Shaping a nanobody against a phosphoglycerate mutase

The surface this nanobody covers is formed by helices and loops, and it mixes aromatic and aliphatic side chains with polar and acidic ones. It belongs to a 2,3-diphosphoglycerate-dependent phosphoglycerate mutase from Eubacteriaceae, and the sequence may be just one domain. Every structure and outcome here is a model's prediction, and none comes from an experiment.

Target: MKFTLVRHVETTGNYENRFAGVTETLYTQKGKEQFIKLTNALKEYKVDNIYSSPISRALNIANKIGEYTNTEVKVIDVLSEMNFGIFENLTFEEVVRDHNEHWLGWESDYLNYQIPEGDSLKLFHQRISDFLDTIKNEDGTCMIVCHGGTIQSIVTHLLNLQVLDRWHFHIPLGGIVEISYKENFGMLNKLHSLV

Starting nanobody: QVQLQESGGGLVQPGGSLRLSCAASGTLDIFGAYGWYRQAPGKERELVASIIGPGLTKYAESVEGRFTISRDNVKNTLYLQMNSLKPEDTAMYYCRDFIRDSWGQGTQVTVSS

Predicted structure:
Amino acid sequence: MKFTLVRHVETTGNYENRFAGVTETLYTQKGKEQFIKLTNALKEYKVDNIYSSPISRALNIANKIGEYTNTEVKVIDVLSEMNFGIFENLTFEEVVRDHNEHWLGWESDYLNYQIPEGDSLKLFHQRISDFLDTIKNEDGTCMIVCHGGTIQSIVTHLLNLQVLDRWHFHIPLGGIVEISYKENFGMLNKLHSLV
Amino acid sequence: QVQLQESGGGLVQPGGSLRLSCAASGTLDIFGAYGWYRQAPGKERELVASIIGPGLTKYAESVEGRFTISRDNVKNTLYLQMNSLKPEDTAMYYCRDFIRDSWGQGTQVTVSS
Repeated sequence: MKFTLVRHVETTGNYENRFAGVTETLYTQKGKEQFIKLTNALKEYKVDNIYSSPISRALNIANKIGEYTNTEVKVIDVLSEMNFGIFENLTFEEVVRDHNEHWLGWESDYLNYQIPEGDSLKLFHQRISDFLDTIKNEDGTCMIVCHGGTIQSIVTHLLNLQVLDRWHFHIPLGGIVEISYKENFGMLNKLHSLV
Repeated sequence: QVQLQESGGGLVQPGGSLRLSCAASGTLDIFGAYGWYRQAPGKERELVASIIGPGLTKYAESVEGRFTISRDNVKNTLYLQMNSLKPEDTAMYYCRDFIRDSWGQGTQVTVSS
């Protein structure tokens, strides 16, 4: 399988430095400009399948590319960003003020600590890996429109890396990652910003 | 544009400790990448410590076990705790945001008897 991974553009959550996993956010003015640049850059990216996170900031991009390429968009719930639970839509200052105990717990063990009402990094990575295992050995090309954390999980899984190796991969807003995967071997071919 | 400003340098005896601070003018990203560099007189600037994402840290061999990089995302401040200081640690110390490619102006550390 050849993968084209797309991170959504700037939202109010990104601009305000809020935890935005499952929280619905709006594009900033800069994000609206980035949306036009990104979807125009991808309008001739013909793929066999388009998969999308259900979250609007990603799905809006996937739907626009699907319109341009006349390709069905398949919404996949597990491609959502990490669910930050009780941290959702809070700034870091608000998290420390209102939930410091849980922040310290998460900071001490990012992999295993499950944020109340949310994910652990391990659970988050597993649901993405399970989905990838259903498609990675198929022939052809796909696009996955999703989130920074989701793309980091996809990259680490397809390259047979450890979950915590994800921090080596900086996925910019409006960024693209291209991976070729065959016979239990992934190759990172591209990582750059399109916006 | 995030601006960075170092503080906490000074004169210290061998075996002493210092804690350097790097205050950011904006928000530090908990998934960002930051580091401390140093430059001794007549030498090139070298990476001393880095922190990437929530907690991936790396240290130069010459400081491992003696220095600790950390950050406080409430105060938007990066720290370098320097213990068991040696004369060869004498340098100008700089903080860096790797993603934005921005640097502080530096703080002098001098280790002498």

Numbering runs sequentially along each chain and follows no antibody scheme. Changes always name binder residues, and the residues they touch are the target's. The starting nanobody is the first running best.

The first design is I30V/A33P/G55S/R100D, spread over all three CDR loops. The start has no reliable placement on the target, so the old residues have no contacts to report. Predicted affinity stands below that of the running best. The variant cannot be placed either, which leaves the drop unexplained.

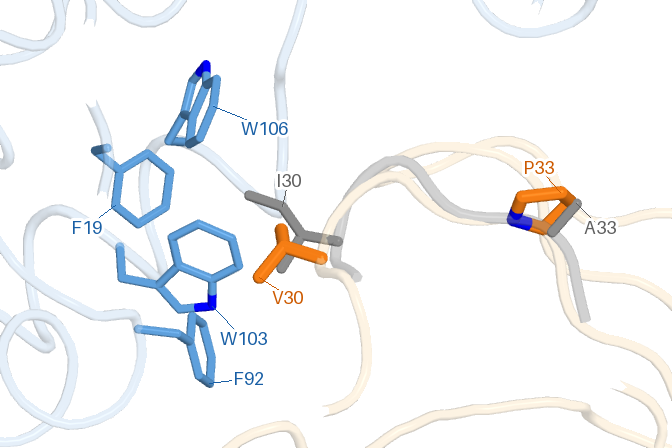
I30V and A33P near target F19, F92, W103 and W106, with old side chains gray, new ones orange and target residues blue. In every panel, a dashed line is a polar contact in that particular model; the description keeps to bonds found in a majority of the models.

Next comes P54V/G55S/L56V/K58S, all in CDR2 of the still unplaced start. Here modelled binding improves, and this becomes the running best. V54 nestles among W103, W106, E107 and Y110, S55 hydrogen-bonds to the E107 backbone, and V56 rests on W167, while S58 makes no lasting contact. Compact hydrophobic groups on aromatic rings, with a polar anchor between them, probably give the loop its seat, though the changes share the credit.

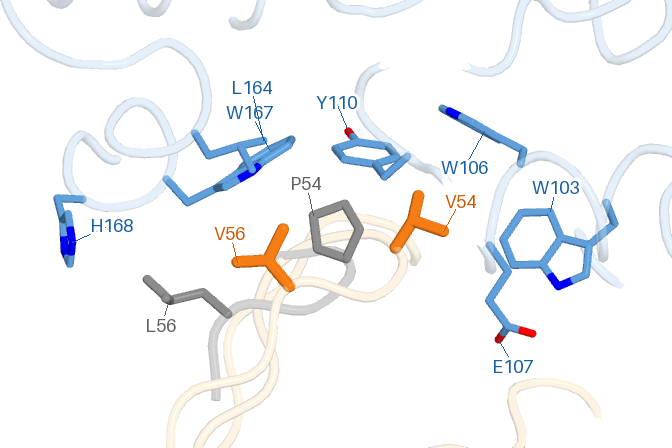
P54V and L56V with target W103, W106, E107, Y110 and W167.

F31L replaces a CDR1 ring that lies against F19, F84 and W106. The binder is now expected to bind the target less readily, and it loses its defined pose. Leucine is hydrophobic too, so this aromatic cluster seems to need the size and flat face of phenylalanine.

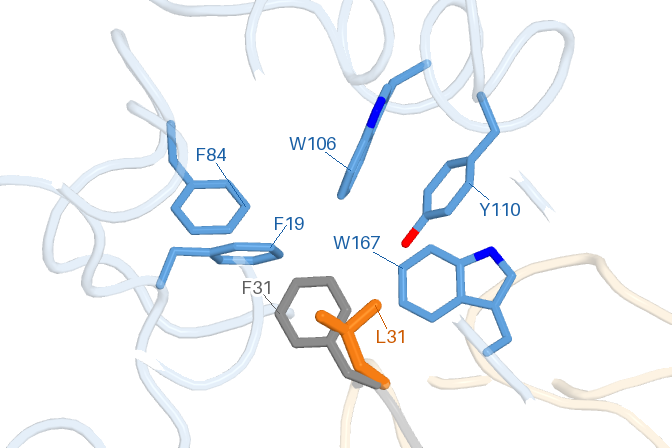
F31L beside target F19, F84 and W106.

In I30T/V56L/S58K, the old I30 touches N17, F19 and F92, V56 touches W167, and S58 has no steady partner. Computed affinity falls below that of the running best, and the pose becomes uncertain. A hydroxyl among phenyl rings could be costly, but so could restoring the two original CDR2 residues.

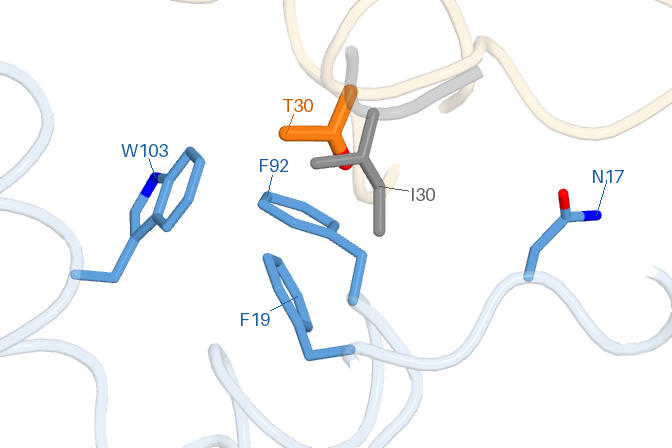
I30T with target N17, F19, F92 and W103.

T27H/D29Y/V54M/I99Q alters two CDR1 residues that graze N17, the valine among W103, W106, E107 and Y110, and a CDR3 isoleucine resting on H170. Predicted binding suffers, with no dependable pose. Methionine may overfill the valine's site, or glutamine may be too polar for its spot, but the changes cannot be separated.

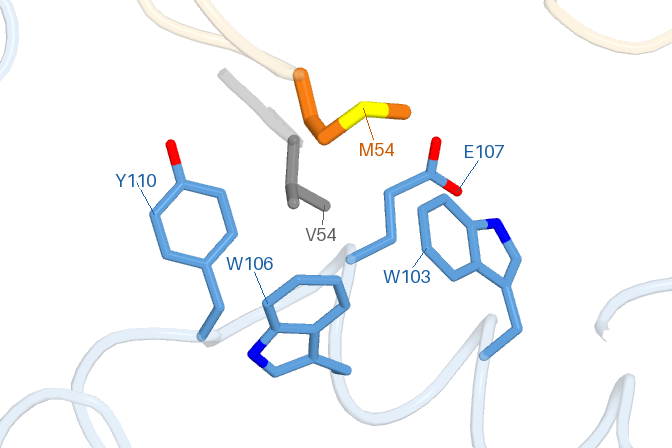
V54M among target W103, W106, E107 and Y110.

With T27I/I30V/R100E, the outgoing T27 brushes N17, I30 meets N17, F19 and F92, and R100 has no steady contact. The binder is predicted to bind more readily, and all three changes are carried forward. I27 leans on N17, V30 lies against F92 and W103, and E100 stays free. CDR1 may now fit more snugly, although I30V was also in the first design and cannot be credited alone.

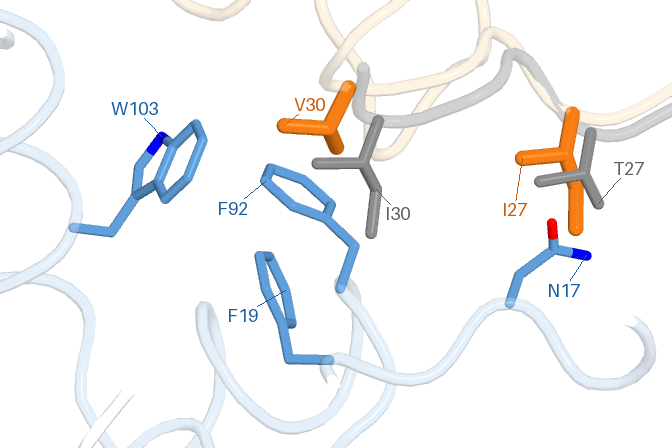
I30V and T27I near target N17, F19, F92 and W103.

I27M/V30I/G53R/I99E changes the residues on N17, on F92 and W103, at the edge of W167, and on H170, respectively. Modelled affinity stands far below that of the running best, and no trustworthy pose remains. Arginine may find no room where glycine sat, and glutamate gives up a hydrophobic contact; either could contribute.

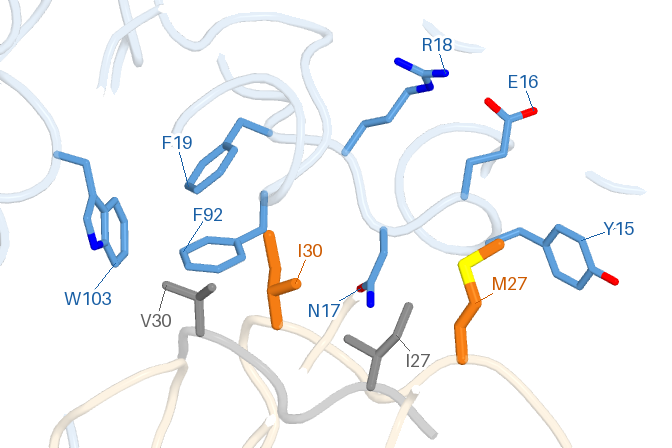
V30I and I27M near target N17, F19, F92 and W103.

In I52L/G53D/V54Y/I99A, the old I52 rests on W167, G53 skims it, V54 fills its aromatic site and I99 meets H170. Computed binding suffers greatly, and the binder's position is unresolved. Crowding in CDR2 is a plausible cause, although alanine also offers H170 less surface.

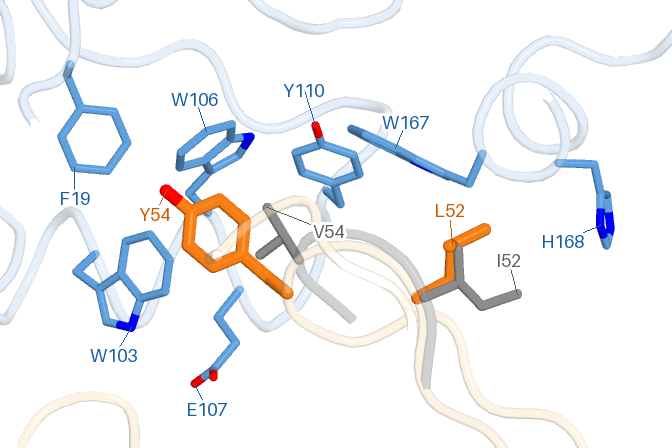
V54Y and I52L, laid onto the earlier design's pose, near target W103, W106, Y110 and W167.

I52A shortens that same isoleucine on W167, with nothing else changed. The binder is now expected to bind far more readily, making this the running best. Alanine still reaches W167, and the binder's V56 gains a contact with Y110. The likely reading is that isoleucine held CDR2 off the surface and a methyl group lets it settle.

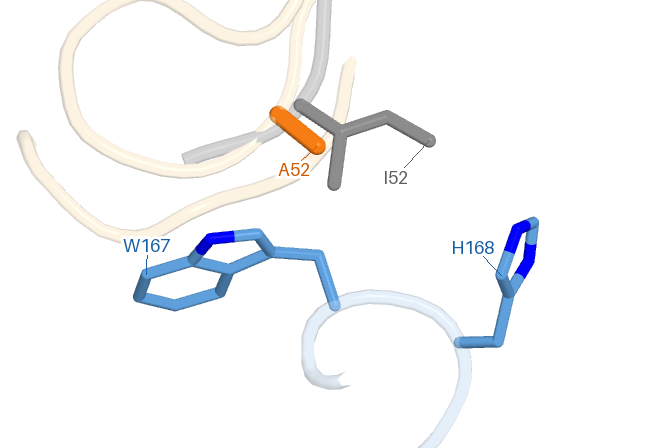
I52A beside target W167 and H168.

A33P changes a CDR1 residue with no steady target contact. Predicted affinity is about level with that of the running best, which stays as it is. Proline finds no partner either, and the loop apparently tolerates its rigidity.

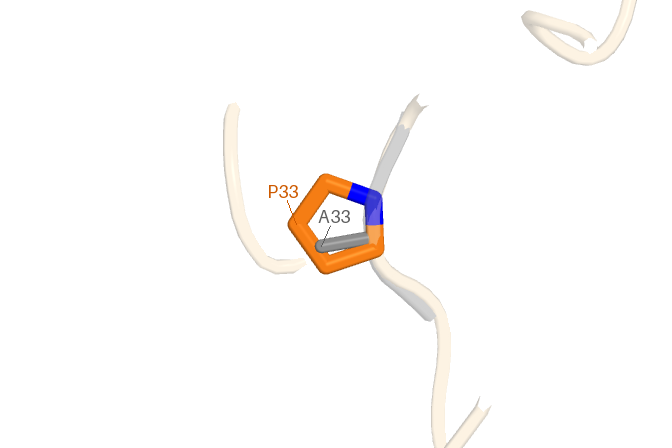
A33P, with no target residue close enough to draw.

I27T/F31D/I99L follows. In the running best, I27 only grazes N17, F31 touches F19, F84, W106 and W167, and I99 rests on H170. Modelled binding suffers badly, and the pose is lost. A carboxylate among aromatic rings is the chief suspect, since even leucine at 31 was a setback.

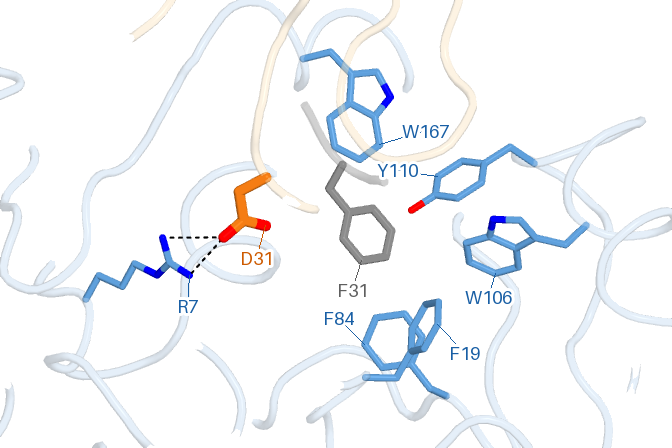
F31D near target F19, F84, W106 and W167.

I27T/V54P/S55G/V56I changes the light N17 contact, the valine in the W103 site, the serine bonded to E107, and the valine now spanning Y110, L164 and W167. The binder is predicted to bind far less readily. T27 still grazes N17. P54 meets Y110 and W167, with a backbone hydrogen bond to Y110, but leaves W103, W106 and E107. G55 merely brushes Y110, I56 keeps just L164 and W167, and the binder's A52 loses W167. The loop seems to have shifted, and the new bond does not compensate.

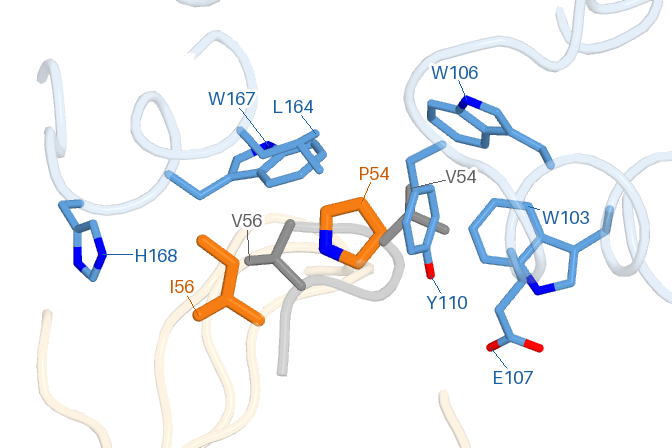
V54P and V56I with target W103, W106, Y110, L164 and W167.

V54L/S55T/V56S/I99T alters the same three CDR2 contacts, plus the one on H170. Computed affinity stands far below that of the running best. L54 retains only W103 and Y110, T55 lacks the E107 hydrogen bond, and S56 just skims L164 and W167, while T99 still meets H170. The thinner contacts point to CDR2, where even similar side chains appear to spoil the fit.

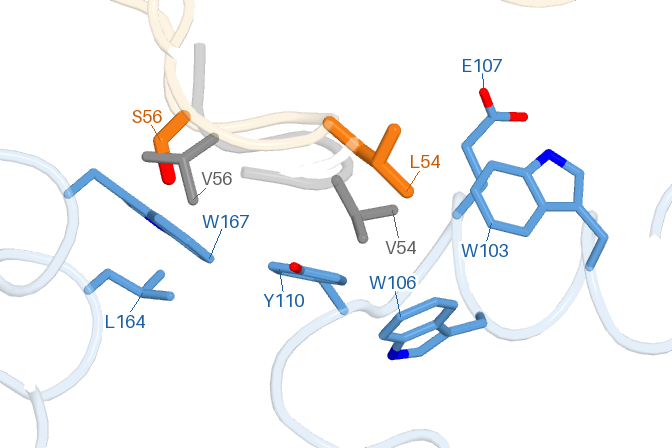
V54L and V56S with target W103, Y110, L164 and W167.

A52W/G53L/V56Y enlarges three residues around W167: A52 touches it, G53 grazes it and Y110, and V56 contacts both of those and L164. Predicted binding suffers severely, leaving no credible pose. There is probably no room for this bulk, in keeping with the gain from trimming position 52.

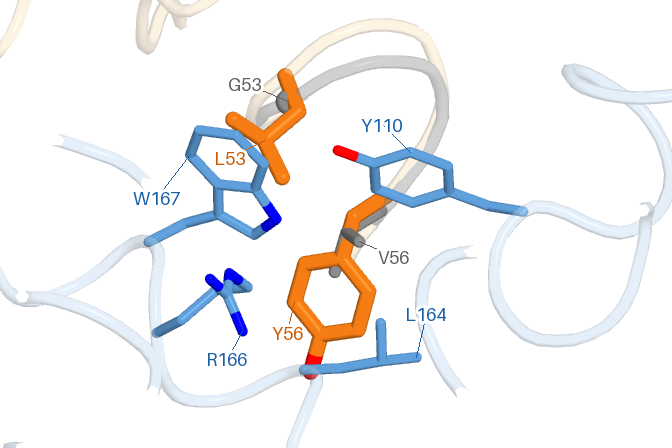
V56Y and G53L, laid onto the earlier design's pose, near target Y110, L164 and W167.

S55G removes the side chain of the serine that lies against E107 and bonds to its backbone. The binder is expected to bind less readily. Glycine makes no lasting contact, and the binder's V56 loses Y110. This lone change suggests that serine both anchors the loop and positions its neighbour.

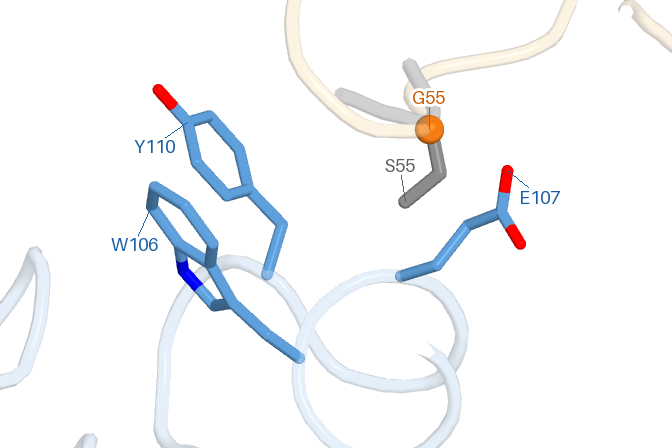
S55G near target W106, E107 and Y110.

The best design overall carries T27I/I30V/I52A/P54V/G55S/L56V/K58S/R100E. It is predicted to bind far better than the start, with moderate confidence in the interface.

Final nanobody: QVQLQESGGGLVQPGGSLRLSCAASGILDVFGAYGWYRQAPGKERELVASIAGVSVTSYAESVEGRFTISRDNVKNTLYLQMNSLKPEDTAMYYCRDFIEDSWGQGTQVTVSS

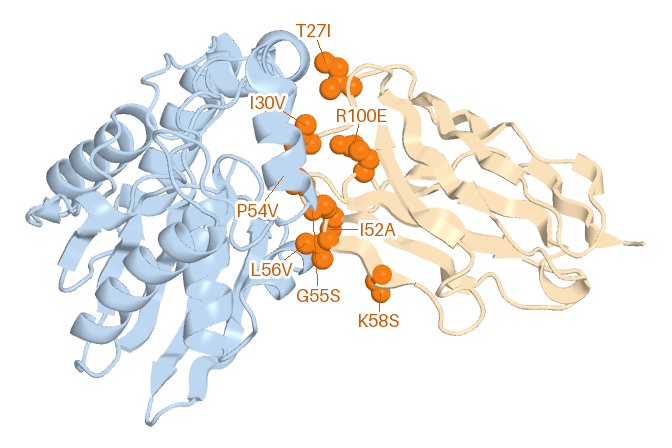
The final complex, with the target pale blue, the binder pale orange and side chains that differ from the start as orange spheres.

The predictions favor a binder that meets this target's aromatic surface with one ring and several small side chains. In CDR1, that means phenylalanine at 31 against F19, F84, W106 and W167, and valine at 30 against F92 and W103. In CDR2, it means alanine at 52 on W167, glycine at 53, valine at 54 among W103, W106, E107 and Y110, serine at 55 for the E107 backbone, and valine at 56 across Y110, L164 and W167. The binder's I99 on H170, and its framework residues N73 on F92 and V74 on F92 and V96, complete the interface. Single changes support the choices at 31, 52 and 55, while the rest depend on grouped changes or contacts alone. The predictions argue against losing the ring at 31 or the serine at 55 and, more tentatively, against adding bulk to CDR2 or putting polar groups at the hydrophobic contacts.